The target is a DUF7344 domain-containing protein from Halegenticoccus.

Target sequence: MAAENSELSGRDEVNDVSELLSNPRRQYVVEALDASDGDSVELAALVDDVRELEAADSGGVTDDRTAVALELHHVHLPKLADIGVATYDADRKRVTPDRTRVADLLRAAKEAYRLLSSDA

Starting nanobody, numbered sequentially along the chain: QVQLQESGGGLVQAGGSLRLSCAASGTISDKSSMGWYRQAPGKEREFVATINPEGRTAYADSVKGRFTISRDNAKNTVYLQMNSLKPEDTAVYYCAVAKDDDYDYTYWGQGTQVTVSS

Backbone model:
């Protein structure tokens, strides 16, 4: 517990979690990266994974692949790169996740959500 | 070759609205996305909004809910409706058109100044 807490800068982690929680699609992107295999992930494959996750929560898929791809390319992947969760090669359309950072961010986000949603 | 002409910039009070237009002349692929970027003094150019030929959109988080991008394919024109403007929206706004499918912008306009006073 102490070693894990020392690896999480309190102020930086809060900012990273806030950035993640501010957009539902960005949360799905991080979940898809956590579940992915290999050294890197193609944007097209990530788009399909995000669409599948969204469809499972919404009872159906309404956004097409191009709409999701535009948002991932222009908004979500650059944001995730800014907070160090992944690197995004925009020319090659490939994402290289930092799998430790992805897992740490998801764990921190789940704990933050639990704290915010707990009733006394 | 594609030429882009922005219009609609200007000075506006915080909370106000502006509508930017960008007309493209020349040959544009019917698969080309159109978009808006902006650059404030001393900062790097940043993504604002994009719209594909089928009308799907994406927005930067900082403008989502306040800005609306639209296009008129018959006129090869893209619009940016900017509502609830804030001083931090002050920038030169650039129109962009993709040459190939969807993501990379090749053609850029000269830019139009938007200034939001407090």
């Amino acid at each position: 517990m102490a070693a894990e807490n020392s690896e999480l800068s309190g102020r930086d982690e809060v900012n990273d979690v806030s950035e993640l929680l501010s957009n539902p699609r960005r949360q799905y992107v991080v979940e898809a990266l956590d579940a992915s295999d290999g050294d890197s992930v193609e944007l097209a494959a990530l788009v399909d994974d995000v669409r599948e996750l969204e469809a499972a929560d919404s009872g159906g898929v309404t956004d097409d692949r191009t709409a999701v791809a535009l948002e991932l390319h222009h908004v979500h992947l650059p944001k995730l790169a800014d907070i160090g969760v992944a690197t995004y090669d925009a020319d090659r359309k490939r994402v290289t996740p930092d799998r430790t950072r992805v897992a740490d961010l998801l764990r921190a986000a789940k704990e933050a959500y639990r704290l915010l949603s707990s009733d006394a | 070759q594609v030429q882009l002409q922005e219009s609609g910039g200007g000075l506006v009070q915080a909370g106000g609205s502006l509508r930017l237009s960008c007309a493209a002349s020349g040959t544009i692929s019917d698969k080309s996305s159109m978009g808006w970027y902006r650059q404030a003094p001393g900062k790097e150019r940043e993504f604002v909004a994009t719209i594909n030929p089928e009308g799907r959109t994406a927005y930067a988080d900082s403008v989502k809910g306040r800005f609306t991008i639209s296009r008129d394919n018959a006129k090869n024109t893209v619009y940016l409706q900017m509502n609830s403007l804030k001083p931090e929206d002050t920038a030169v706004y650039y129109c962009a058109v993709a040459k190939d499918d969807d993501y990379d912008y090749t053609y850029w306009g000269q830019g139009t100044q938007v200034t939001v006073s407090s």

All structures and effects of substitutions described here are computed predictions, not measurements.

The first mutant is T50S/R56L, in CDR2. Binder Thr50 rests against target His74, while binder Arg56 touches target Ala67 and forms a salt bridge with Asp64. Once these substitutions are made, the binder is predicted to grip more loosely than the starting design. No reliable pose emerges, so losing either the threonine methyl or the charge pair could be responsible.

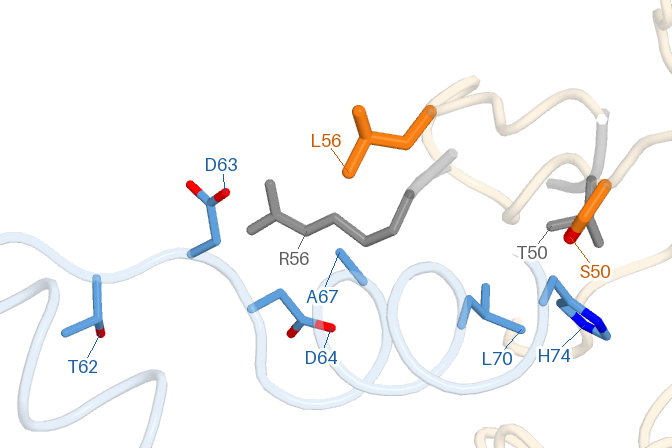
T50S/R56L near target Asp64, Ala67 and His74, with old side chains gray, new ones orange and target residues blue. Here and below, any dashes link polar atoms that lie close in one sampled model; only those that persist from model to model count as bonds in the text.

T50N/D102S changes the same neighbor of target His74, plus a CDR3 aspartate with no lasting contact. Its predicted affinity, set against the starting design, comes out behind. The binding mode is uncertain. A more polar asparagine may pack less well than threonine, though D102S could also contribute.

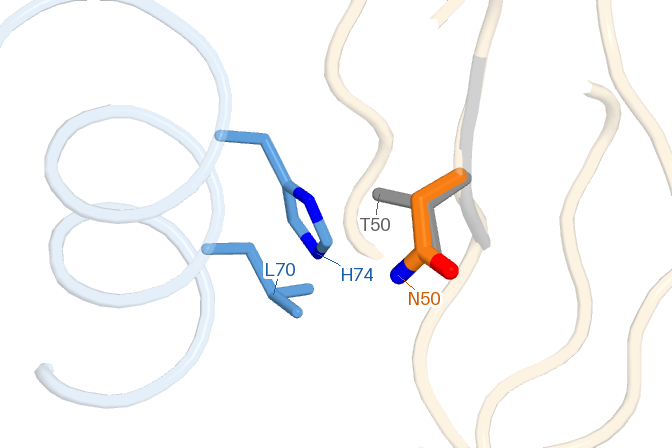
T50N laid onto the earlier design's pose, beside target Leu70 and His74.

Y59F/D104F alters binder Tyr59, which grazes target Val75, and binder Asp104, which pairs with target Lys93 but sits near the negative Asp91. On a quick pass, the pair seems to hurt predicted binding. The nanobody cannot be placed confidently. Phenylalanine would remove any repulsion, but it also sacrifices the salt bridge and may suit this charged patch poorly.

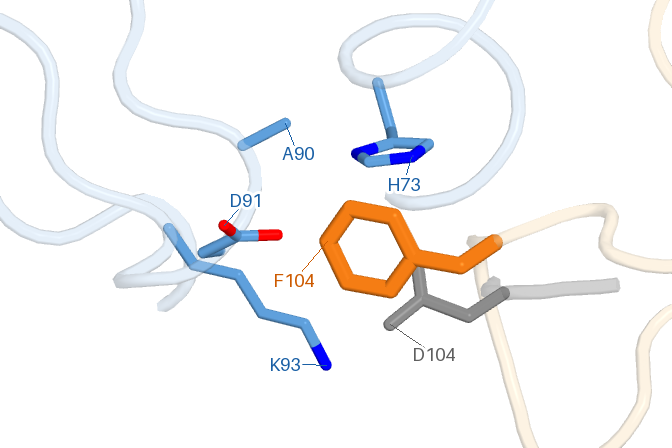
D104F beside target His73, Ala90, Asp91 and Lys93.

N52T replaces a CDR2 asparagine lying against target Leu70. With this substitution, the binder is expected to hold on more tightly than the starting design, and it becomes the current lead. Thr52 still meets that leucine, and its methyl group plausibly offers a better hydrophobic partner than the amide does.

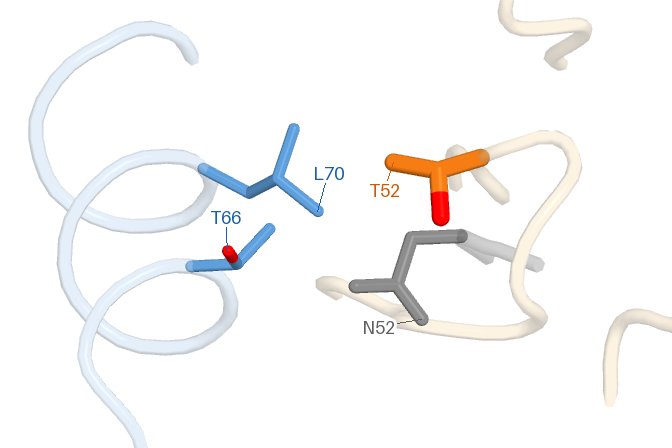
N52T beside target Thr66 and Leu70.

T57I/D104F is built on that lead, where binder Thr57 has no regular partner and binder Asp104 hydrogen bonds to target His73, still near Asp91. Computed affinity comes out far behind the current lead, with no dependable pose. Both mutants containing D104F lose ground, which casts suspicion on the phenylalanine without isolating it.

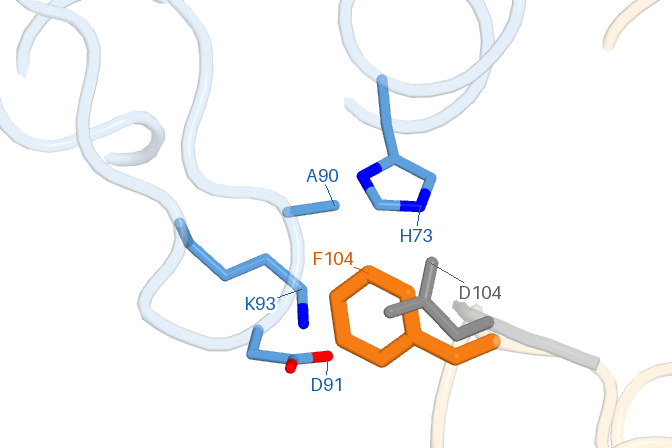
D104F laid onto the earlier design's pose, near target His73, Asp91 and Lys93.

Y103G/D104K changes that aspartate and its CDR3 neighbor. Binder Tyr103 lies against target Leu43, Ala69, Leu70, His73 and Lys93, and makes a backbone hydrogen bond to His74. At first look, this seems to hurt modelled binding badly. There are no trustworthy new contacts to inspect. Glycine may cost packing and loosen the loop, while lysine could be repelled by target Lys93.

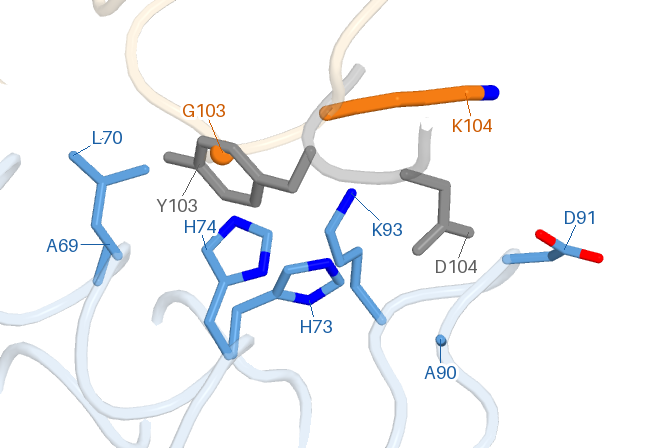
Y103G/D104K near target Leu70, His73, Asp91 and Lys93.

R56H/Y103S replaces the arginine paired with target Asp64 and the same broadly packed tyrosine. Once both are changed, the binder is predicted to grip about as tightly as the current lead. Binder His56 meets target Thr66, binder Ser103 packs only against target His73, and framework Tyr37 loses its hydrogen bond to target His74. These thinner contacts do not explain the tie, but the large ring appears dispensable in this combination.

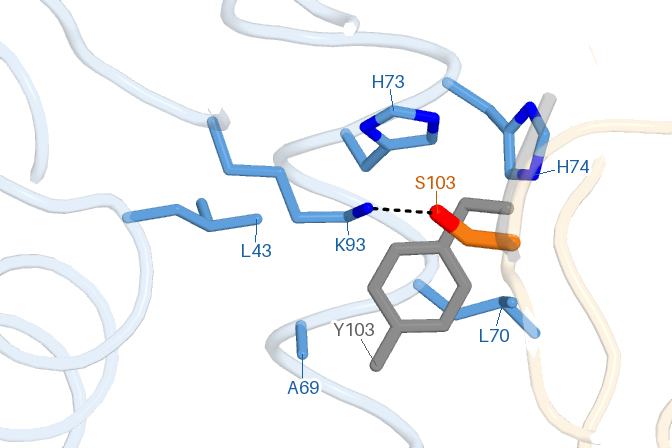
Y103S among target Leu43, Ala69, Leu70, His73 and Lys93.

D104S alone removes the carboxylate that bonds to target His73 and lies near Asp91. Its predicted affinity comes out even with the current lead. Binder Ser104 only brushes target His73, Ala90 and Lys93. Losing a hydrogen bond may be offset by relief from charge repulsion.

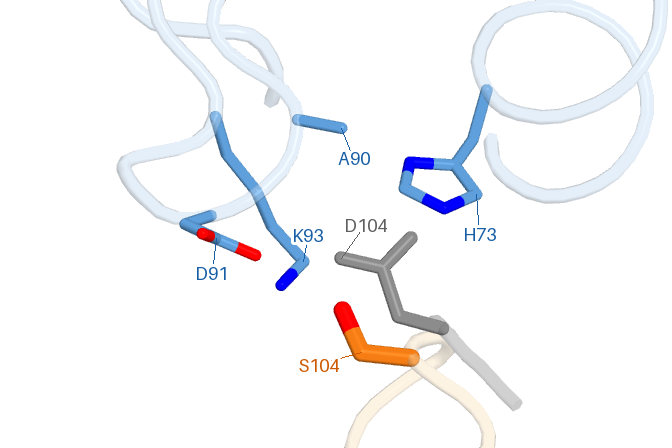
D104S beside target His73, Ala90, Asp91 and Lys93.

A58V enlarges a CDR2 alanine that touches target Leu70 and Glu71. The quick read is that it seems neutral for predicted binding, so the current lead still carries only N52T. Valine contacts just Glu71 on the target, suggesting there is room for extra methyl groups but little reward.

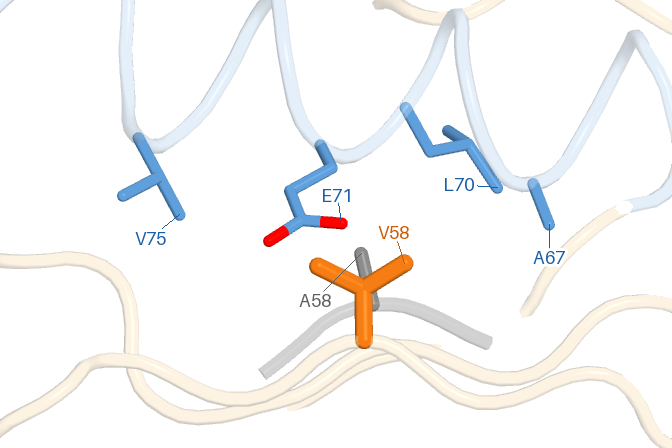
A58V near target Ala67, Leu70, Glu71 and Val75.

Y59I/Y103A replaces two binder tyrosines, one skimming target Val75 and the other covering the patch around Leu70 and His73. With both gone, the binder is expected to grip far more loosely than the current lead, and its placement is unresolved. Alanine would give up packing, but serine is tolerated at 103 alongside R56H, so Y59I may matter too, perhaps through the shape of CDR2.

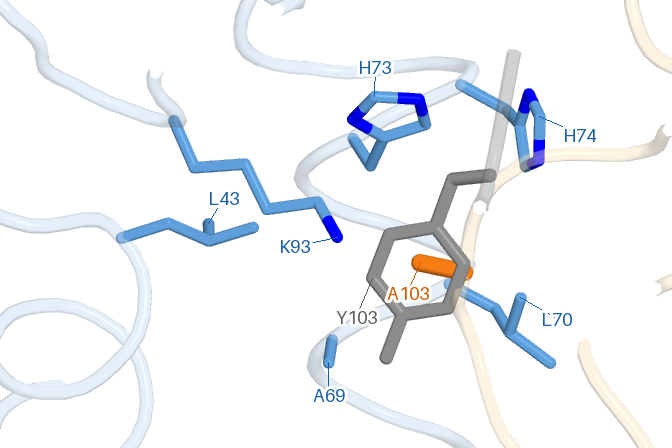
Y103A among target Leu43, Leu70, His73 and Lys93.

T50L/Y103T changes binder Thr50, now against target Leu70 and His74, along with the CDR3 tyrosine on the adjoining patch. Modelled affinity falls far behind the current lead, without a convincing pose. Leucine may crowd position 50. Every replacement of Thr50 so far accompanies a loss, although always with a second substitution.

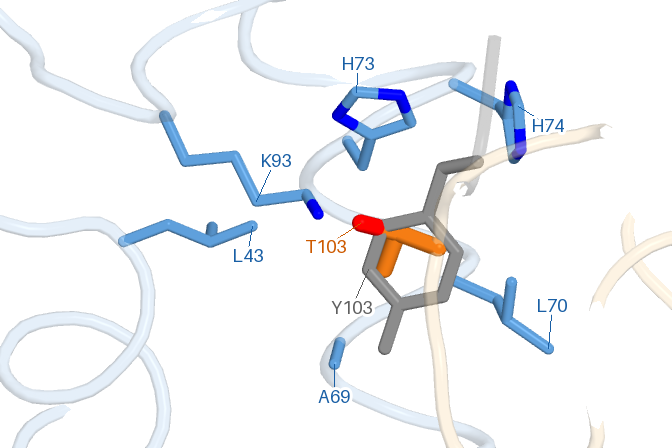
Y103T near target Ala69, Leu70, His73 and His74.

Y105M swaps out a CDR3 ring that leans on target His74. On a quick pass, it seems binding-neutral in the prediction. Methionine hardly reaches the histidine, which suggests that this aromatic contact contributes little.

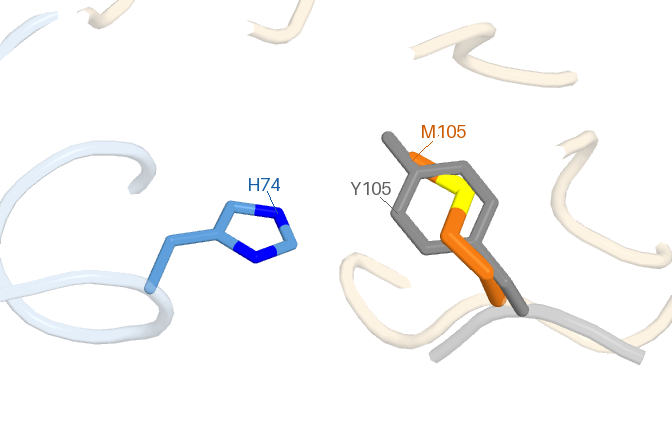
Y105M beside target His74.

A58V/Y105L revisits the alanine against target Leu70 and Glu71 and the tyrosine against target His74. After both substitutions, the computed grip is about as tight as the current lead's, and neither is kept. Valine and leucine preserve those contacts, so aliphatic packing appears adequate at both sites.

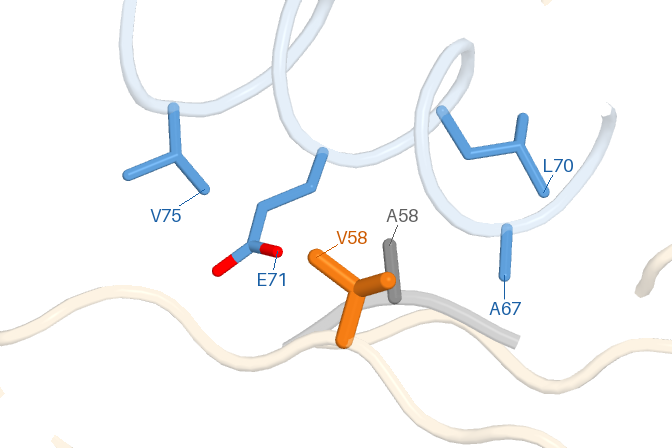
A58V with target Ala67, Leu70, Glu71 and Val75.

E54G/Y103V changes a CDR2 glutamate with no persistent contact and the tyrosine spanning target Leu43, Ala69, Leu70, His73 and Lys93. Predicted affinity comes out far ahead of the current lead, and both substitutions are carried forward. Binder Val103 no longer reaches target Leu43 but keeps the other contacts and the backbone hydrogen bond to His74. Binder Gly54 gains no steady partner. Compact valine may fit the helix surface better, while glycine may ease the CDR2 turn or remove a charge unfavorable near an acidic target. Their contributions cannot be separated.

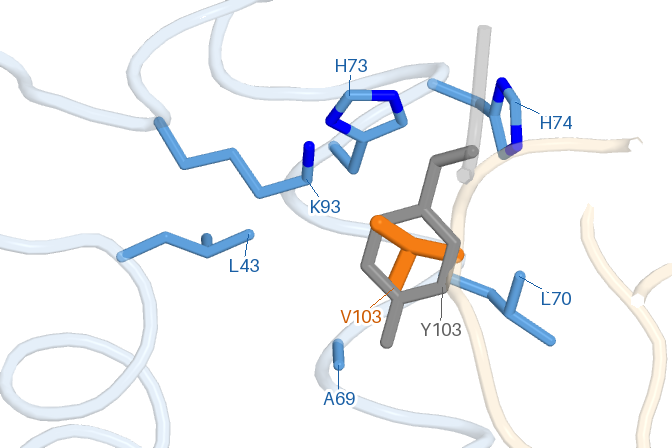
Y103V among target Leu43, Ala69, Leu70, His73, His74 and Lys93.

T57P/A58V alters binder Thr57, which lacks a stable contact, and binder Ala58, now touching only target Glu71. At first look, the pair seems to help predicted binding, and this mutant becomes the current lead. Proline adds no lasting contact, valine keeps the same partner, and binder Asp61 loses a salt bridge to target Lys79, so contacts do not explain the gain. Proline may stiffen CDR2 usefully, since A58V alone is neutral in the earlier background.

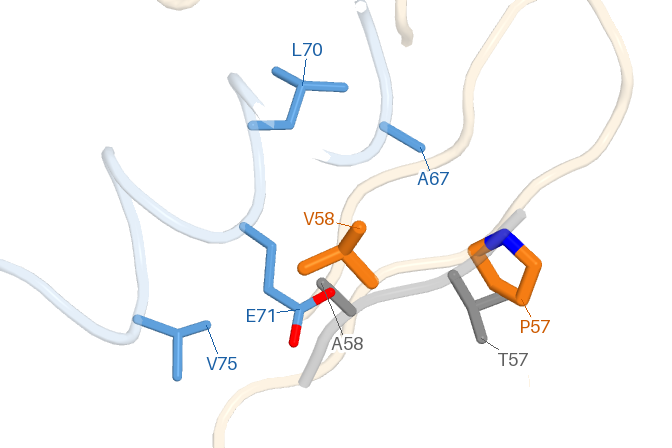
T57P/A58V near target Ala67, Leu70, Glu71 and Val75.

K31S/A98T changes a CDR1 lysine and a CDR3 alanine, neither regularly touching the target. With these in place, the binder is predicted to hold about as tightly as the current lead, which stays. Neither new residue engages the target. Elsewhere, binder Thr52 gains a hydrogen bond to target Asp64, and binder Val103 reaches target Leu43. Binder Arg56 packs against target Asp64 instead of Ala67 and moves away from target Arg25. These shifts apparently add up to little.

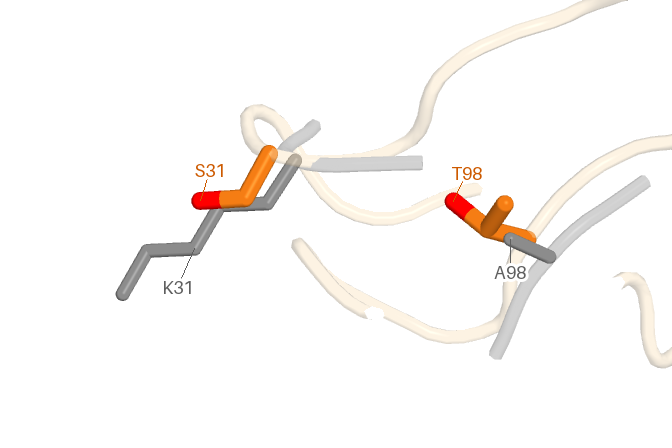
K31S/A98T, with no target residue close enough to be drawn.

V103F puts a ring where the binder's valine meets target Ala69, Leu70, His73 and Lys93. Its computed affinity comes out behind the current lead. Phenylalanine keeps that packing and adds target Leu43, but the backbone hydrogen bond to His74 disappears. Binder Asp104 also approaches the like-charged target Asp91, although binder Arg56 leaves target Arg25. The bulk probably displaces CDR3 enough to outweigh the extra packing.

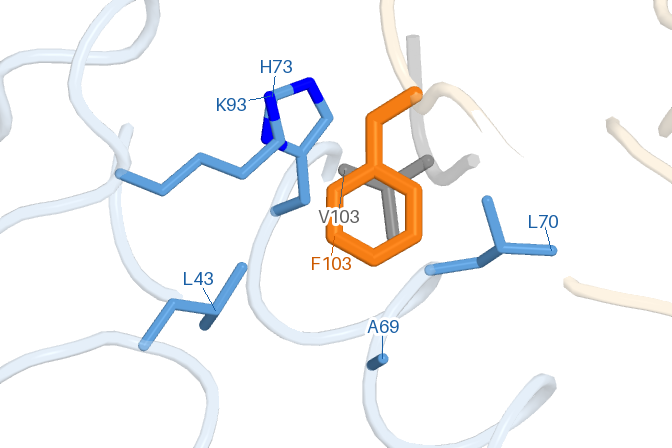
V103F among target Leu43, Ala69, Leu70, His73 and Lys93.

The best design overall is N52T/E54G/T57P/A58V/Y103V, which has a confidently modelled interface and is predicted to bind far better than the start.

Its sequence: QVQLQESGGGLVQAGGSLRLSCAASGTISDKSSMGWYRQAPGKEREFVATITPGGRPVYADSVKGRFTISRDNAKNTVYLQMNSLKPEDTAVYYCAVAKDDDVDYTYWGQGTQVTVSS

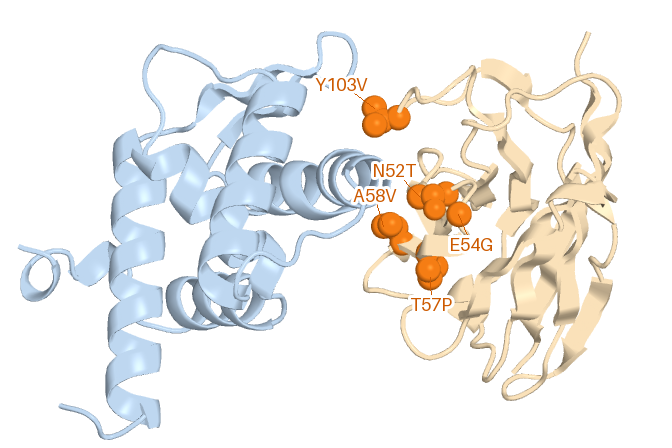
The whole final complex, with the target pale blue, the binder pale orange and side chains that differ from the start as orange spheres.

The predictions favor a binder that covers the target's helical stretch from Thr66 to Val75, largely with compact side chains. Binder Ser33 and Thr50 meet target Leu70, binder Thr52 meets target Thr66 and Ala67, and binder Val58 meets target Glu71. Threonine at 52 is the one individually isolated gain. At binder position 103, valine is favored over phenylalanine, and keeping the backbone hydrogen bond to target His74 seems more valuable than reaching Leu43. Binder Gly54 and Pro57 belong to favored pairs and may act through loop shape.

Framework Tyr37 and Phe47 provide aromatic contacts to target His74, though neither is varied, while binder position 105 accepts tyrosine, methionine or leucine. Around this core, binder Arg56, Asp61 and Asp104 form salt bridges with target Asp63, Arg26 and Lys93, respectively, with serine also tolerated at 104 in an earlier lead. The predictions argue against replacing binder Thr50 or Tyr59, putting phenylalanine or lysine at 104, or using leucine at 56 or glycine, alanine or threonine at 103, although each of those warnings rests on double mutants.